User: Here is a HAMP domain-containing protein from Nostoc, possibly just one domain, and a 77-residue minibinder.

Target: MSLSIAIATLLAIYTSQAIARPIQAVTHVAQQVTEESNFDLQAPVTTNDEVGILVTSLNRLILEVQQLITVQNDANEQLEVYSQVLEEKVRERTRELNEKNLSLKMALEELRCTQPQVGETEENSDKT

Starting binder: DDDDEDAELIAETLKALEELEKQLEKILKRIKNLASSAGTRGGRTRTMKPENRFEEVIKMAKRIKRKYILKVLVVLA

Modelled complex:
Amino acid sequence: MSLSIAIATLLAIYTSQAIARPIQAVTHVAQQVTEESNFDLQAPVTTNDEVGILVTSLNRLILEVQQLITVQNDANEQLEVYSQVLEEKVRERTRELNEKNLSLKMALEELRCTQPQVGETEENSDKT
Amino acid sequence: DDDDEDAELIAETLKALEELEKQLEKILKRIKNLASSAGTRGGRTRTMKPENRFEEVIKMAKRIKRKYILKVLVVLA
């Protein structure tokens, strides 16, 4: 076998392994990030060439996206808390309005039947 | 038989590079969806820096793939 063929074969093998293994590891992490929406994952930086720069840049961007998701989740949680507080206030005001409406009905019924100085009304009369 | 093994290594490397590009594009699509939702709700467009920087990473992956193809062609010549 000639020396030129052996050199070409060794270069092909070396180049393929130097790129394929780090790329497969990064691709696996990227797939997990995409499928699980898990931006806490980081790919290993195992080389100091262009692949290493790619992985480092990817890892930084994944972290930035995780920070954006955290801010969005915090805002959503604050909206949920505010919505619960608002619902409680509405419930309280509704109860107060109902109590005032009942009191107004009682006062109007009392005026319809009696004078304030005359004394008590017969509101409890059994009508069966 | 050595040539057959070399061809399989080259094919595996190209498949890995293509799969990486595919996954990066999926992540970019999700980031664009997040940015679109935030922009619509805020009434203003937030910074698009993560999207632009992610597009640069995808270009990096494509450059690595092209350089690998060129190296393989030189070795085979």

How does the binder sit?

Reply: Its two helices lie along a largely helical, hydrophobic target surface. The first runs from target I19 to I69; the second returns past L61 and L54 toward A8. Every structure and outcome here comes from computation rather than experiment.

User: I'll name binder mutations and the target residues they touch. Take I to V at position 10, M to Q at 60 and Y to N at 68. I10 grazes S16, M60 meets I53 and L54, and Y68 covers T15, S16 and I19, hydrogen-bonding to S16.

Reply: Predicted affinity decreases sharply, and no reliable pose emerges. Replacing two large packing groups with polar amides probably leaves hydrophobic surface uncovered.

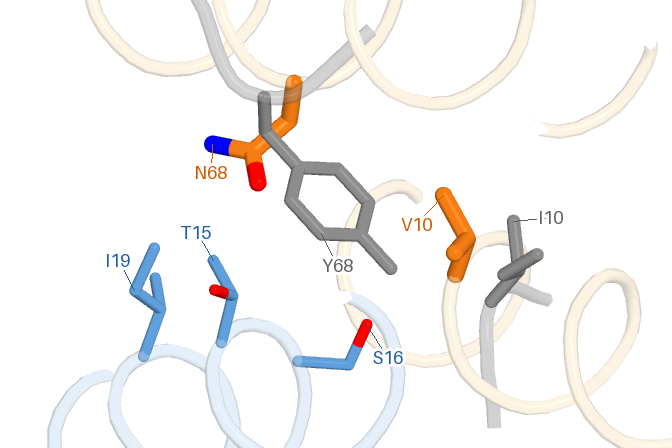
Y to N at 68 and I to V at 10 near target T15, S16 and I19, with old side chains gray, new ones orange and target residues blue. In every panel, a dashed line is a polar contact in that particular model; the discussion ignores those that don't recur across predictions.

User: What about A to V at position 16, R to P at 30 and R to Q at 41? A16 brushes I23, Q24 and T27, R30 hydrogen-bonds to S37 and the T34 backbone, and R41 has no stable partner.

Reply: The calculation strongly disfavors this step and leaves the placement uncertain. Proline cannot donate those bonds and may kink the helix.

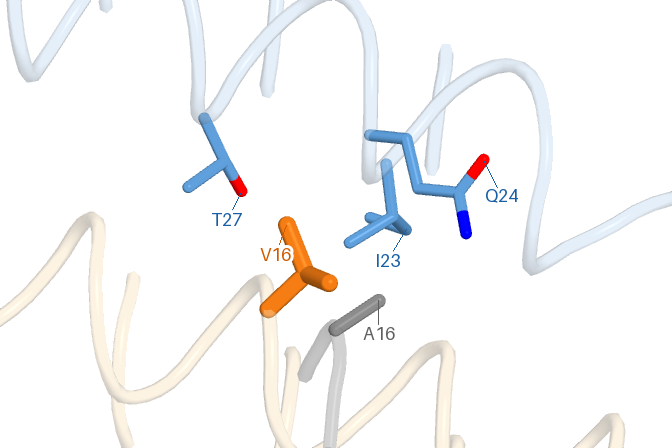
A to V at 16, overlaid on the earlier pose, near target I23, Q24 and T27.

User: Try L to F at position 9, Q to N at 23 and R to K at 53. L9 skims I13 and S16, Q23 meets A30 and Q31, and R53 lies against L61, salt-bridging E64.

Reply: That is a predicted loss. Binder F9 packs against S16 and A20, N23 adds T34, and K53 keeps both partners. However, binder E19, L20 and I27 each lose a contact, suggesting the first helix shifts.

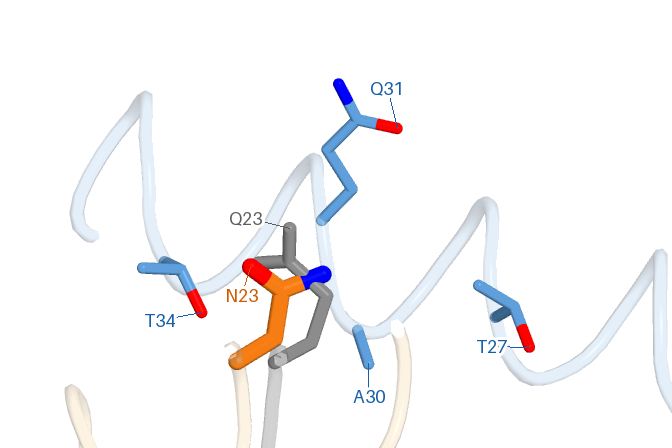
Q to N at 23 beside target T27, A30, Q31 and T34.

User: And L to F at positions 20 and 24, with K to R at 67? L20 rests on I23 and T27, L24 on L58, and K67 salt-bridges E50.

Reply: The modelled interface deteriorates, without a dependable pose. Arginine preserves the charge, so crowding by the rings seems likelier.

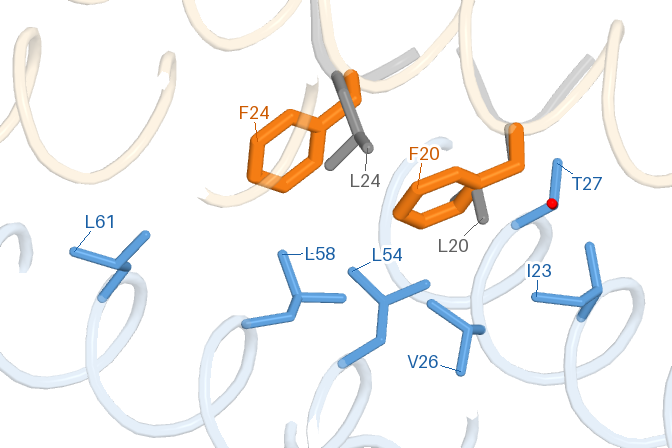
L to F at 20 and 24 near target I23, T27 and L58.

User: Consider I to Q at position 10, L to K at 20 and V to R at 57. I10 and L20 sit as before; V57 contacts L54, S57 and L61.

Reply: This is expected to reduce affinity greatly, and no convincing complex forms. Burying two charges against hydrophobic surface is probably costly.

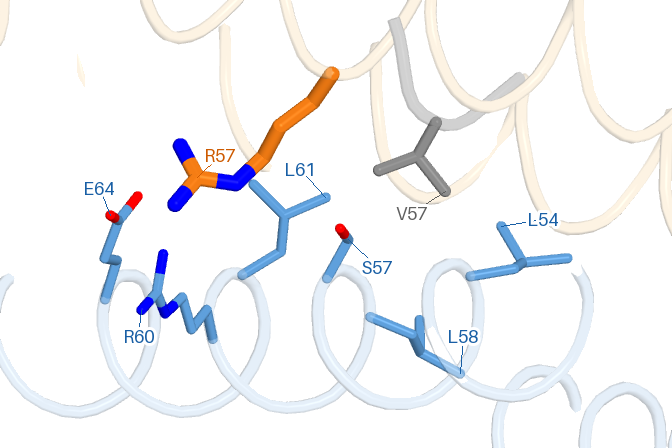
V to R at 57 near target L54, S57 and L61.

User: How about A to M at position 16, L to H at 17 and E to I at 19? A16 makes only light contact, L17 covers I19 and I23, and E19 touches T27.

Reply: Predicted affinity decreases. Binder M16 packs against Q24 and T27, and binder I19 adds Q31, but H17 loses target I19 and L20 loses I23. Poorer cover of those isoleucines may outweigh the additions.

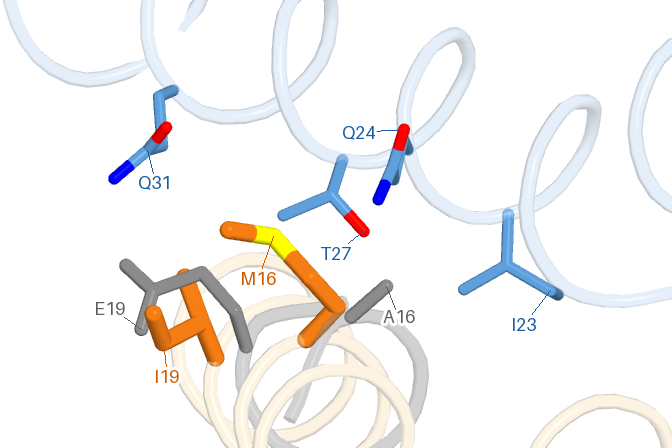
A to M at 16 and E to I at 19 beside target Q24, T27 and Q31.

User: Take I to T at position 10, I to W at 27 and R to Y at 30. I10 grazes S16, I27 touches A30, and R30 bonds to T34 and S37.

Reply: Predicted affinity is essentially unchanged, so the starting sequence remains the working design. Binder W27 spans A30, V33, L58 and I62 and hydrogen-bonds to T34, Y30 trades its bonds for packing against I69, and T10 has no steady partner. Gains and losses may cancel.

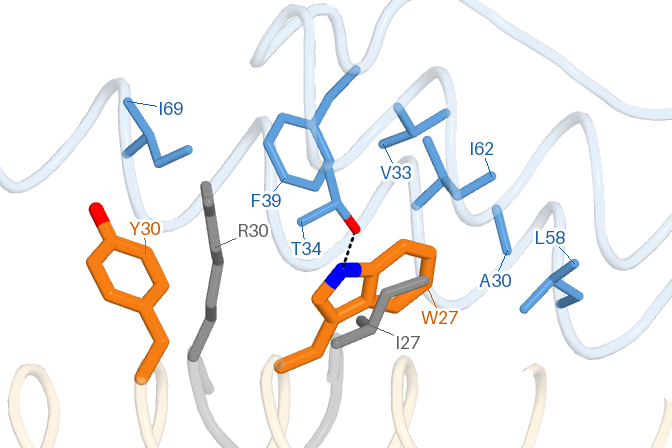
I to W at 27 and R to Y at 30 among target A30, V33, T34, L58, I62 and I69.

User: What of E to Q at position 19, R to A at 41 and R to H at 53? E19 touches T27, R41 is free, and R53 engages L61 and E64.

Reply: The calculation disfavors them, and the pose is unresolved. Shorter, mostly neutral histidine probably forfeits the E64 salt bridge.

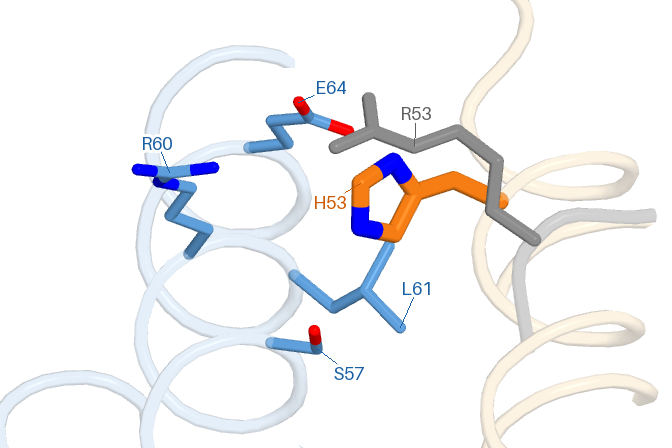
R to H at 53 near target L61 and E64.

User: Suppose D to Q at position 2, L to F at 9 and L to K at 34. D2 has no regular partner, L9 skims I13 and S16, and L34 leans on I69.

Reply: A large predicted loss follows, with no trustworthy placement. Lysine may suit I69 poorly, though phenylalanine at 9 also appeared in an earlier loss.

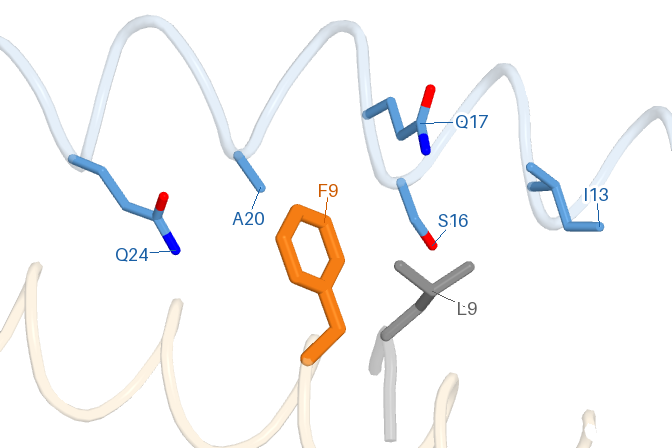
L to F at 9 near target I13, S16 and A20.

User: Try L to Y at position 20, I to L at 31 and M to Q at 60. L20 covers I23 and T27, I31 meets V65, and M60 covers I53 and L54.

Reply: These are expected to reduce affinity, and the binder's position is uncertain. A ring at 20 and glutamine at 60 again accompany a loss, hinting at crowding and poor hydrophobic cover.

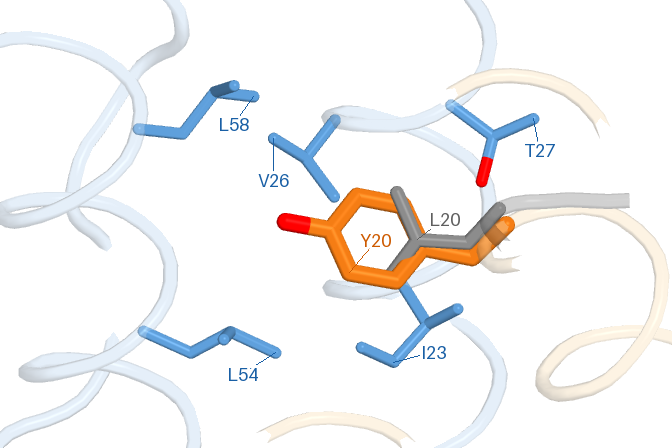
L to Y at 20 near target I23, V26 and T27.

User: And L to E at position 24, K to Q at 26 and V to A at 57? L24 touches L58, K26 touches T34, and V57 meets L54, S57 and L61.

Reply: The modelled interface deteriorates badly, leaving no credible pose. Glutamate likely buries a charge beside L58, while alanine may leave a gap.

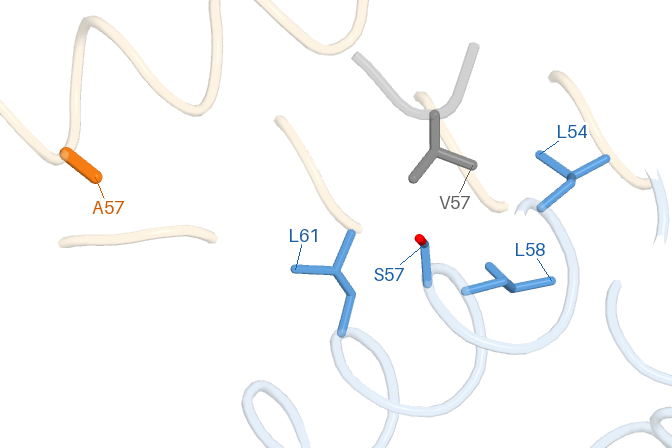
V to A at 57, overlaid on the earlier pose, near target L54, S57 and L61.

User: Consider L to A at position 9, A to V at 38 and P to Y at 50. L9 skims I13 and S16, A38 has no stable contact, and P50 brushes L61 and L68.

Reply: The calculation favors this step, and all three mutations enter the working design. Binder A9 packs against I13, V38 grazes Q72, and Y50 reaches E64 and L68, although V57 loses L54 and L61. Tyrosine's larger surface, or removing proline from the helix, may help; neither effect is isolated.

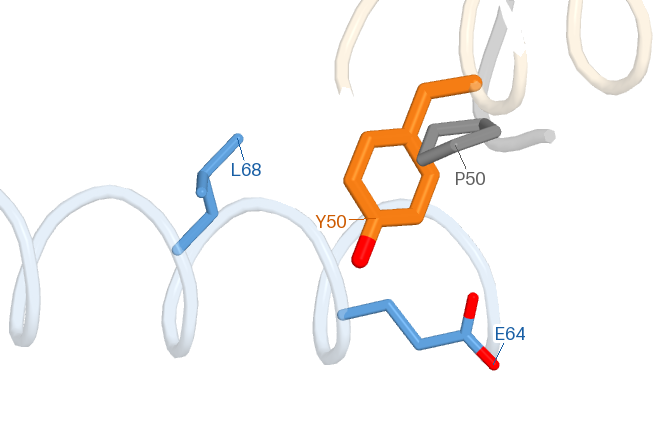
P to Y at 50 beside target E64 and L68.

User: From there, what about T to A at position 13, A to K at 16 and Q to V at 23? T13 contacts S16, I19 and A20 and hydrogen-bonds to the S16 backbone; A16 touches I23, and Q23 touches Q31.

Reply: Predicted affinity decreases steeply, without a reliable pose. Alanine cannot make threonine's hydrogen bond, and lysine may fit poorly against I23.

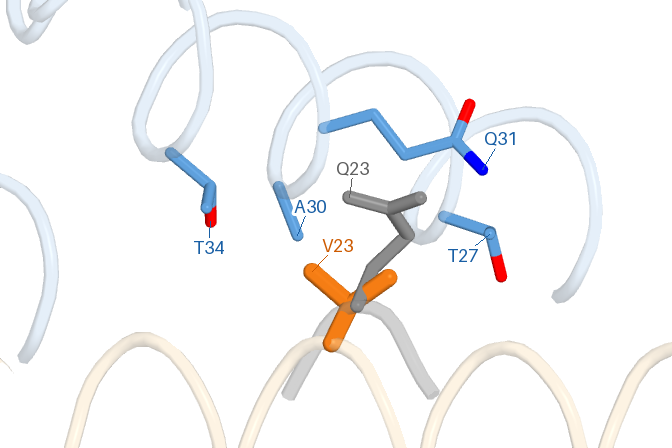
Q to V at 23 near target T27, A30 and Q31.

User: Take L to V at position 24, R to Q at 30 and V to T at 38. L24 meets L58, R30 bonds to T34 and S37, and V38 grazes Q72.

Reply: The prediction hardly moves, so the working design stands. All three keep their partners, and binder Q30 makes both hydrogen bonds, suggesting arginine's charge is dispensable.

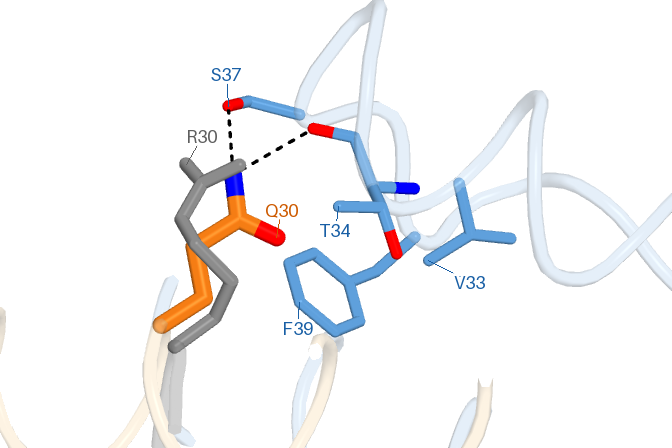
R to Q at 30 beside target T34 and S37.

User: How about T to S at position 13, V to I at 38 and K to R at 71? T13 packs and bonds around S16, V38 grazes Q72, and K71 brushes T15.

Reply: The result is a predicted loss. Binder I38 packs against L68 and Q72, and R71 changes little. Binder S13 keeps the hydrogen bond but loses its packing, so threonine's methyl group probably matters.

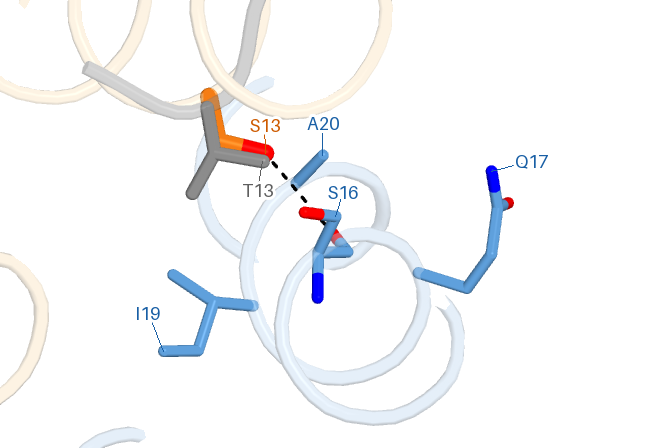
T to S at 13 near target S16, I19 and A20.

User: Try L to I at position 17, R to N at 53 and Y to S at 68. L17 touches I23, R53 engages L61 and E64, and Y68 covers T15, S16 and I19.

Reply: The calculation heavily disfavors this. Binder I17 keeps I23, but N53 loses the salt bridge and S68 only skims I19. Both losses echo earlier steps and probably contribute.

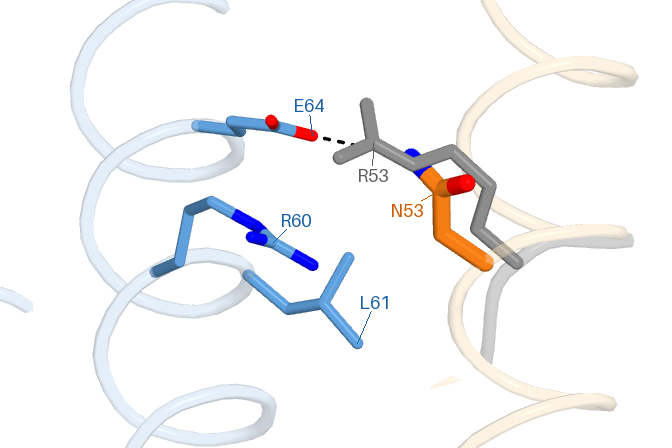
R to N at 53 near target L61 and E64.

User: What about D to P at position 2, L to F at 17 and I to L at 27? D2 brushes T9, L17 touches I23, and I27 touches A30.

Reply: These are expected to enhance affinity greatly, and all join the working design. Binder P2 still only brushes T9, F17 covers I19 and I23, and L27 shifts to V33, T34 and F39. Fuller hydrophobic packing likely explains the gain, though no mutation is tested alone.

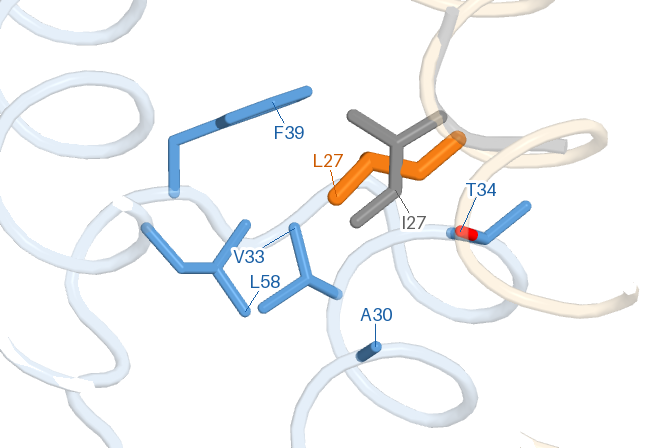
I to L at 27 among target A30, V33, T34 and F39.

User: Which design comes out best, and what does this target want?

Reply: The best, with a confidently modelled interface and far higher predicted affinity than the start, is: DPDDEDAEAIAETLKAFEELEKQLEKLLKRIKNLASSVGTRGGRTRTMKYENRFEEVIKMAKRIKRKYILKVLVVLA

It carries the binder's new P2, A9, F17, L27, V38 and Y50.

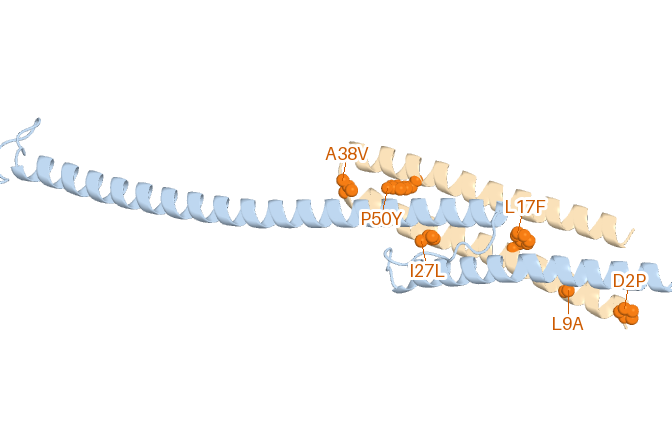
The final complex, target pale blue and binder pale orange, with side chains that differ from the start as orange spheres.

The predictions favor continuous hydrophobic cover. On the binder's first helix, that means phenylalanine at 17 against target I19 and I23, leucine at 27 against V33 and F39, and aliphatic residues at 20, 24, 31 and 34. On the second, F54, V57, M60 and I64 cover the target stretch from V51 to L61, with Y68 over T15, S16 and I19.

They also favor keeping polar anchors: threonine at 13 for the target's S16 backbone, arginine or glutamine at 30 for T34 and S37, R53 for E64, and K67 for E50.

Mutations come in groups, so individual blame is tentative. Still, the predictions argue against charges at binder positions 20, 24, 34 and 57, rings at 20, proline at 30, glutamine at 60, and smaller side chains at 13, 53 and 68.